# Side-chain swaps in a minibinder against a Thermotogae PPC domain-containing protein

Target, a PPC domain-containing protein from Thermotogae: MIYREDERILFIRMDDGENFVENLEKVLREAGVTSGVIISGVGMLRDLEIGWFNVEKMVYEKEQISVPHELVSISGNISLLEGNPFPHMHVSHAGPSRALSGGHLFSGIVCNTVELFILKAPLLELKRVASKGFKALE

Starting minibinder, 66 residues: VDDKFLTPRARILGAEASREVRRLNPDGKVSDLALYRQAREYLRRLGLPPTTAIKMRAVNLFRASQ

The site comprised the target's helical residues R29, A31, P122 and L123, strand residues E5 and K120, and nearby loops carrying E7 and E125. The binder met it with an N-terminal loop and helices 2 and 3. All structures and binding changes were computed by a model, not measured in the lab.

Each mutant was made from the parent sequence, meaning the best design so far, and compared with it. Only predicted gains were carried forward. Residues below are the binder's unless marked as the target's.

## A53L/R63K

A53L/R63K gave a large predicted loss. In helix 3, A53 had made a backbone-to-backbone hydrogen bond with target A31, and R63 a salt bridge with target E125. The mutant could not be placed reliably. Leucine may have crowded the close backbone approach, or lysine may have paired less well with the glutamate.

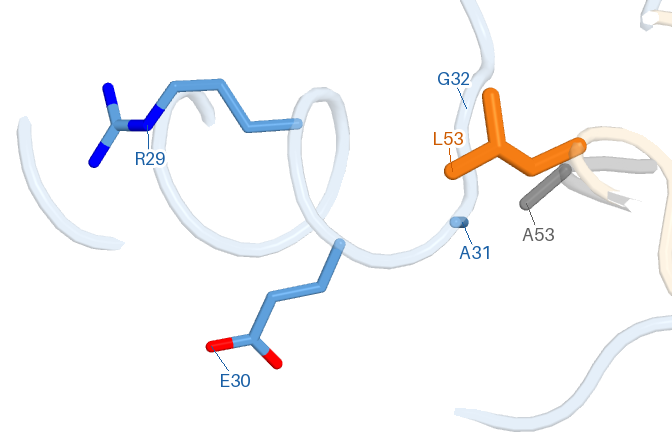
A53L laid onto the parent's pose near target A31 and G32, with the old side chain gray, the new one orange and target residues blue. These views use one predicted model apiece and draw its polar contacts as dashes; the discussion ignores those that don't recur across predictions.

## Y36A/K55R

This mutant was predicted to bind far more weakly. Y36 in helix 2 had rested against target P122 and L123, while K55 in helix 3 paired with target E7. No dependable binding mode emerged. Since arginine preserved the charge, removal of the aromatic ring seemed the likelier cause.

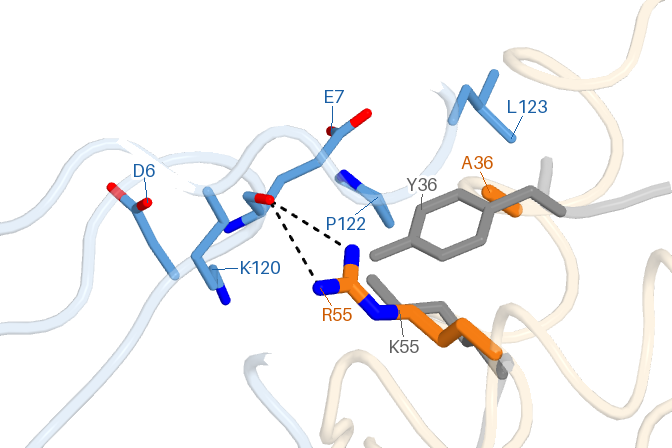
Y36A/K55R with target E7, P122 and L123.

## D32E/N60E

D32E/N60E was predicted to be deleterious. D32 in helix 2 had sat near the similarly charged target E125, which N60 in helix 3 only grazed. The new geometry was uncertain, but more negative charge here could have increased repulsion.

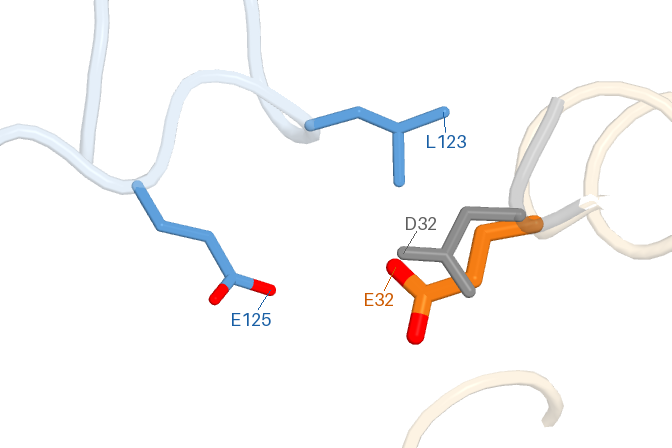
D32E with target L123 and E125.

## V1D/R40K

These swaps were predicted to destabilize the complex greatly. The N-terminal V1 had touched target G32, T34 and P85, and R40 in helix 2 had lain against target E7 in a salt bridge. Without a trustworthy structure, the cost of charging the tip could not be separated from that of shortening the basic side chain.

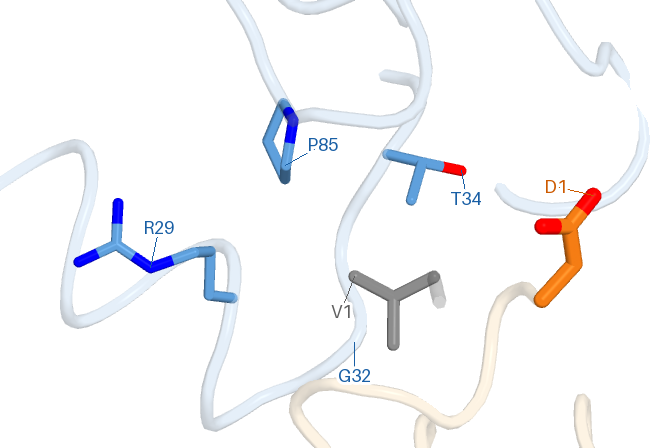
V1D laid onto the parent's pose near target G32, T34 and P85.

## F5L/K55N

F5L/K55N was a much poorer predicted binder. F5, in the N-terminal loop, had leaned on target R29, and K55 had paired with target E7. The mutant's position was unresolved. Leucine lacks an aromatic face to lay against arginine, and asparagine cannot form a salt bridge, so either swap could have hurt.

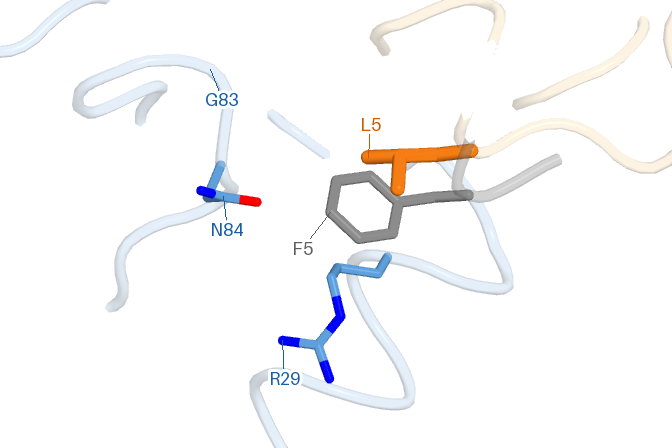
F5L with target R29, G83 and N84.

## V1Y/D2A

V1Y/D2A was predicted to be neutral. Y1 kept the contacts with target G32, T34 and P85 and added a hydrogen bond to the backbone of target R29. Loop position 2 merely brushed target G83 before and after. The tip apparently tolerated a larger residue without profiting from it.

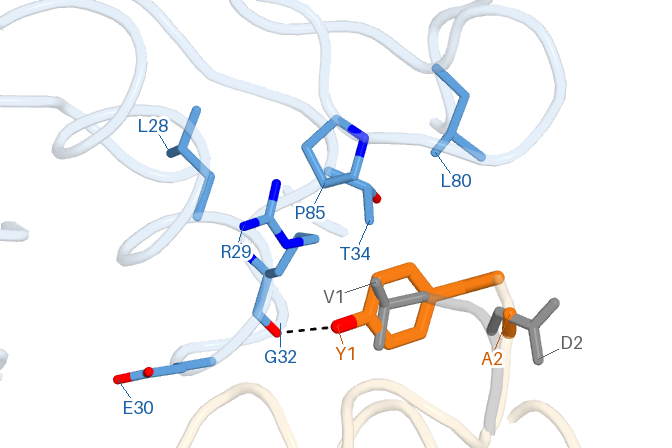
V1Y/D2A with target R29, G32, T34 and P85.

## R37E/K55R

R37E/K55R gave a predicted gain and became the parent sequence. R55 retained the salt bridge to target E7, and A53 now nestled against target A31. R37 in helix 2 had made no consistent contact, whereas E37 lay near target E7, a like-charge pairing that did not explain the gain. Arginine's broad charged head may have suited position 55, but neither swap was tested alone.

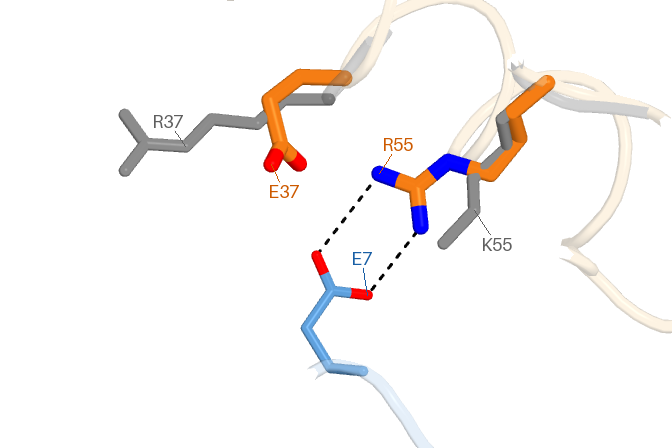
R37E/K55R with target E7.

## V1Y/F5Q

A large predicted loss followed V1Y/F5Q. V1 had touched target P85; Y1 also reached target T34 and hydrogen-bonded to the backbone of target R29. F5 had lain against target R29 and N84. Q5 stayed against that arginine and hydrogen-bonded to target N84 and the backbone of target G83. Since V1Y had been tolerated alongside D2A, suspicion fell on F5Q: hydrogen bonds, which must compete with water, may not have compensated for the ring.

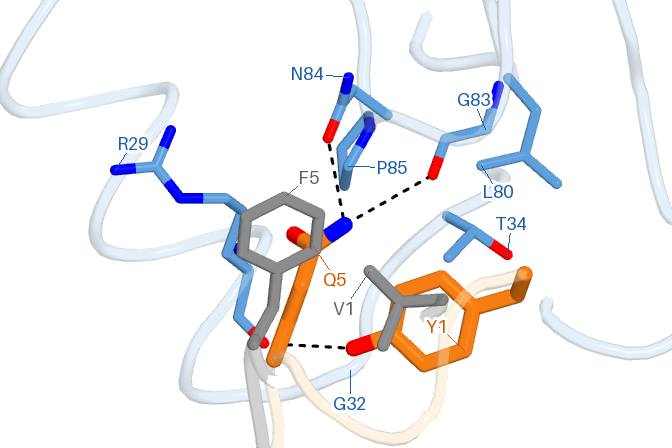
V1Y/F5Q with target R29, T34, G83, N84 and P85.

## F5Y/N60K

F5Y/N60K left predicted binding about unchanged. Y5 kept the ring against target R29 but lost contact with target N84. K60 turned a glancing contact with target E125 into a salt bridge. The effects may have been small, or may have cancelled.

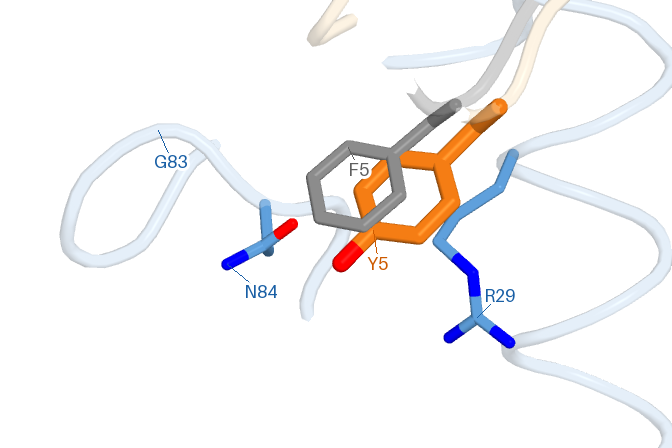
F5Y with target R29, G83 and N84.

## T52A/M56L

This pair was predicted to be strongly deleterious. In helix 3, T52 had hydrogen-bonded to target E5 and K120, also engaged that glutamate through its backbone, and touched target V33 and P122. M56 had covered target P122 and L123. The mutant had no convincing placement, perhaps because alanine lacked the hydroxyl or because branched leucine fitted less well than flexible methionine.

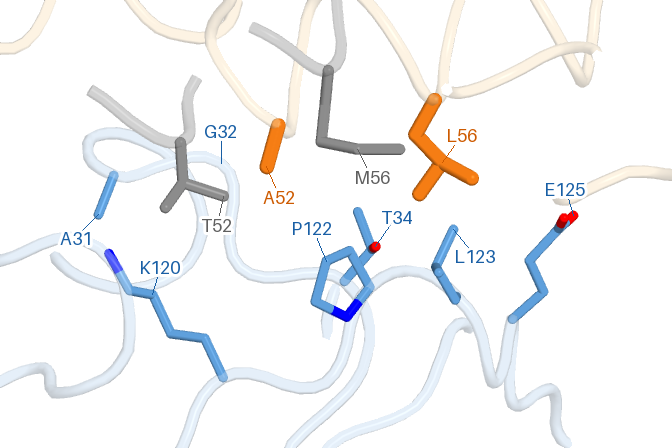
T52A/M56L with target K120, P122 and L123.

## T51R/M56R

T51R/M56R was predicted to bind much more weakly. T51, in the loop before helix 3, had only skimmed target E5, while M56 had lain on target P122 and L123. The complex could not be modelled with confidence. Placing a charge on that nonpolar patch was a plausible cause, although R51 may have contributed.

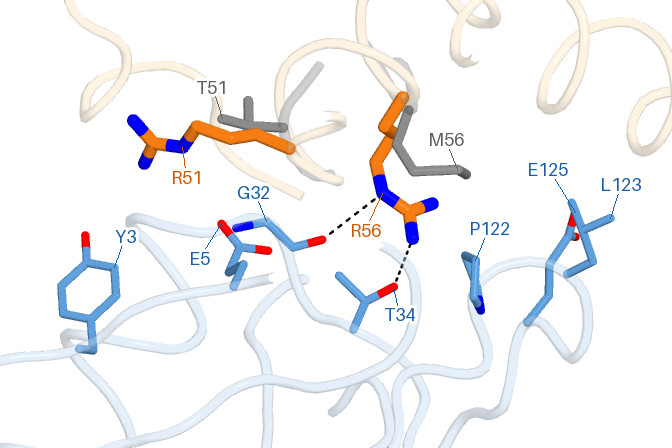
T51R/M56R with target E5, P122 and L123.

## F5Y/D32L

F5Y/D32L was predicted to bind more tightly and became the parent sequence. L32 replaced a negative charge near target E125 with nonpolar contact to target L123. Y5 again kept target R29 and lost target N84. Elsewhere, T51 settled against target E5, while T52 lost its packing with target V33 and P122, and M56 with target L123. F5Y had been neutral alongside N60K, which suggested, without proving, that D32L drove the gain.

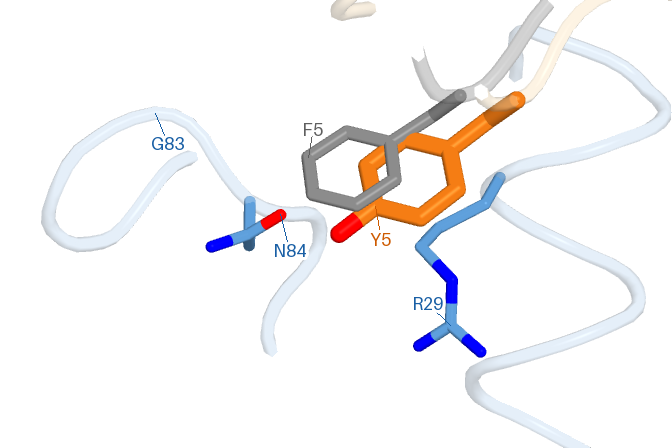
F5Y beside target R29, G83 and N84.

## Y36Q/R55H

Y36Q/R55H was predicted to destabilize the complex severely. Y36 had covered target P122 and L123, and R55 had paired with target E7. No reliable arrangement was found. Glutamine offers less nonpolar surface and histidine is short and mostly uncharged, so both interactions probably suffered.

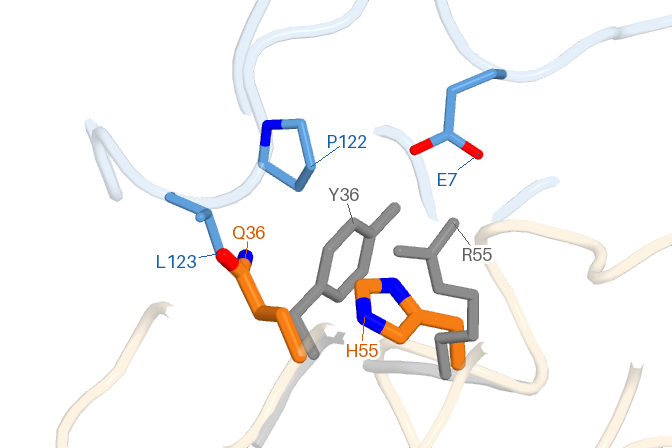
Y36Q/R55H laid onto the parent's pose near target E7, P122 and L123.

## Y5Q/L33I

This mutant was a poorer predicted binder. Q5 kept contact with target R29 and again hydrogen-bonded to target N84 and the backbone of target G83. In helix 2, I33 touched target L123 as L33 had. T52 regained target P122, and V1 lost target R29. The result fitted a preference for a ring at position 5, though isoleucine's weaker helix-forming tendency could also have mattered.

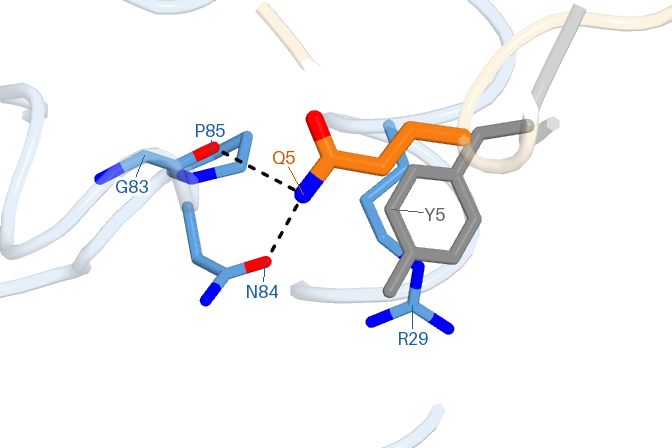
Y5Q with target R29, G83 and N84.

## A10V/V59I

A10V/V59I was predicted to be beneficial and was carried forward. Neither position 10 in helix 1 nor position 59 in helix 3 consistently touched the target, before or after. T52 gained contact with target P122 but lost a hydrogen bond to target E5, and V1 lost target G32. These contacts did not readily explain the gain; the larger side chains may have improved the binder's internal packing.

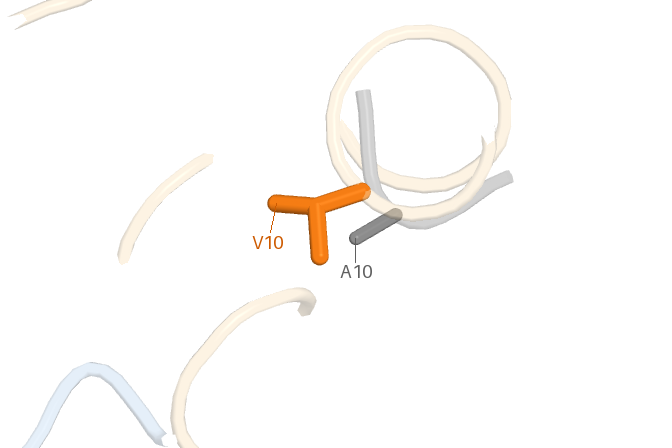
A10V, with no target residue close enough to be drawn.

## Y36M/A53V

Y36M/A53V produced a large predicted loss. The binder shifted, and M36 only grazed target P122, where Y36 had covered target P122 and L123. A53 had sat against target A31 with a backbone hydrogen bond, but V53 merely brushed target E7. T51 also lost target E5, and M56 lost target P122. Removing the ring, adding bulk at position 53, or both may have unseated the helices.

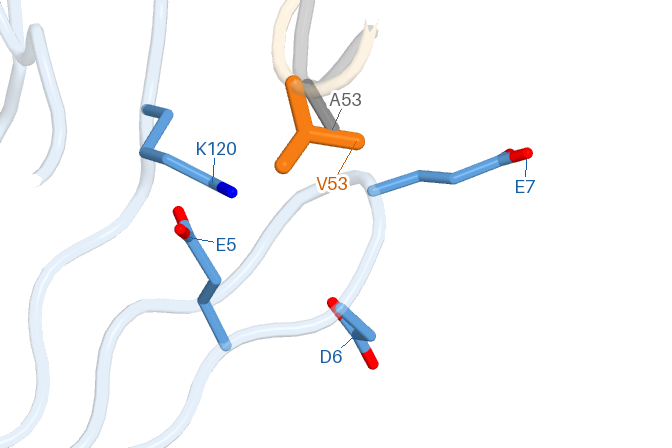
A53V, with the old binder laid onto the new pose near target E5, E7 and K120.

## The final design

The best design carried F5Y/A10V/D32L/R37E/K55R/V59I. It was a far better predicted binder than the start, with a confidently modelled interface.

Final sequence: VDDKYLTPRVRILGAEASREVRRLNPDGKVSLLALYEQAREYLRRLGLPPTTAIRMRAINLFRASQ

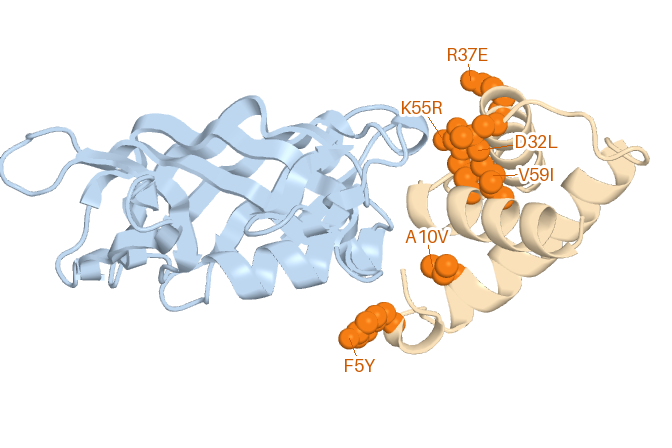
The final complex, with the target pale blue, the binder pale orange and side chains that differ from the start as orange spheres.

## What the predictions favored

Against target P122 and L123, the predictions favored nonpolar and aromatic side chains: L32, L33, Y36 and M56. Around this patch, R40 and R55 paired with target E7, and R63 with target E125. Small residues suited the start of helix 3, where T52 hydrogen-bonded to target E5 and K120, and A53 to the backbone of target A31. Position 5 did best with phenylalanine or tyrosine against target R29. Away from the interface, the slightly larger V10 and I59 were favored together.

The predictions argued against losing the rings at 5 and 36, enlarging 53, removing the hydroxyl at 52 or the positive charge at 55, replacing M56, and adding negative charge near target E125. Because swaps came in pairs, each of these preferences remains an inference. An extra hydrogen bond or salt bridge did not ensure a predicted gain, and hydrogen bonds appeared to be a poor trade for the ring at position 5.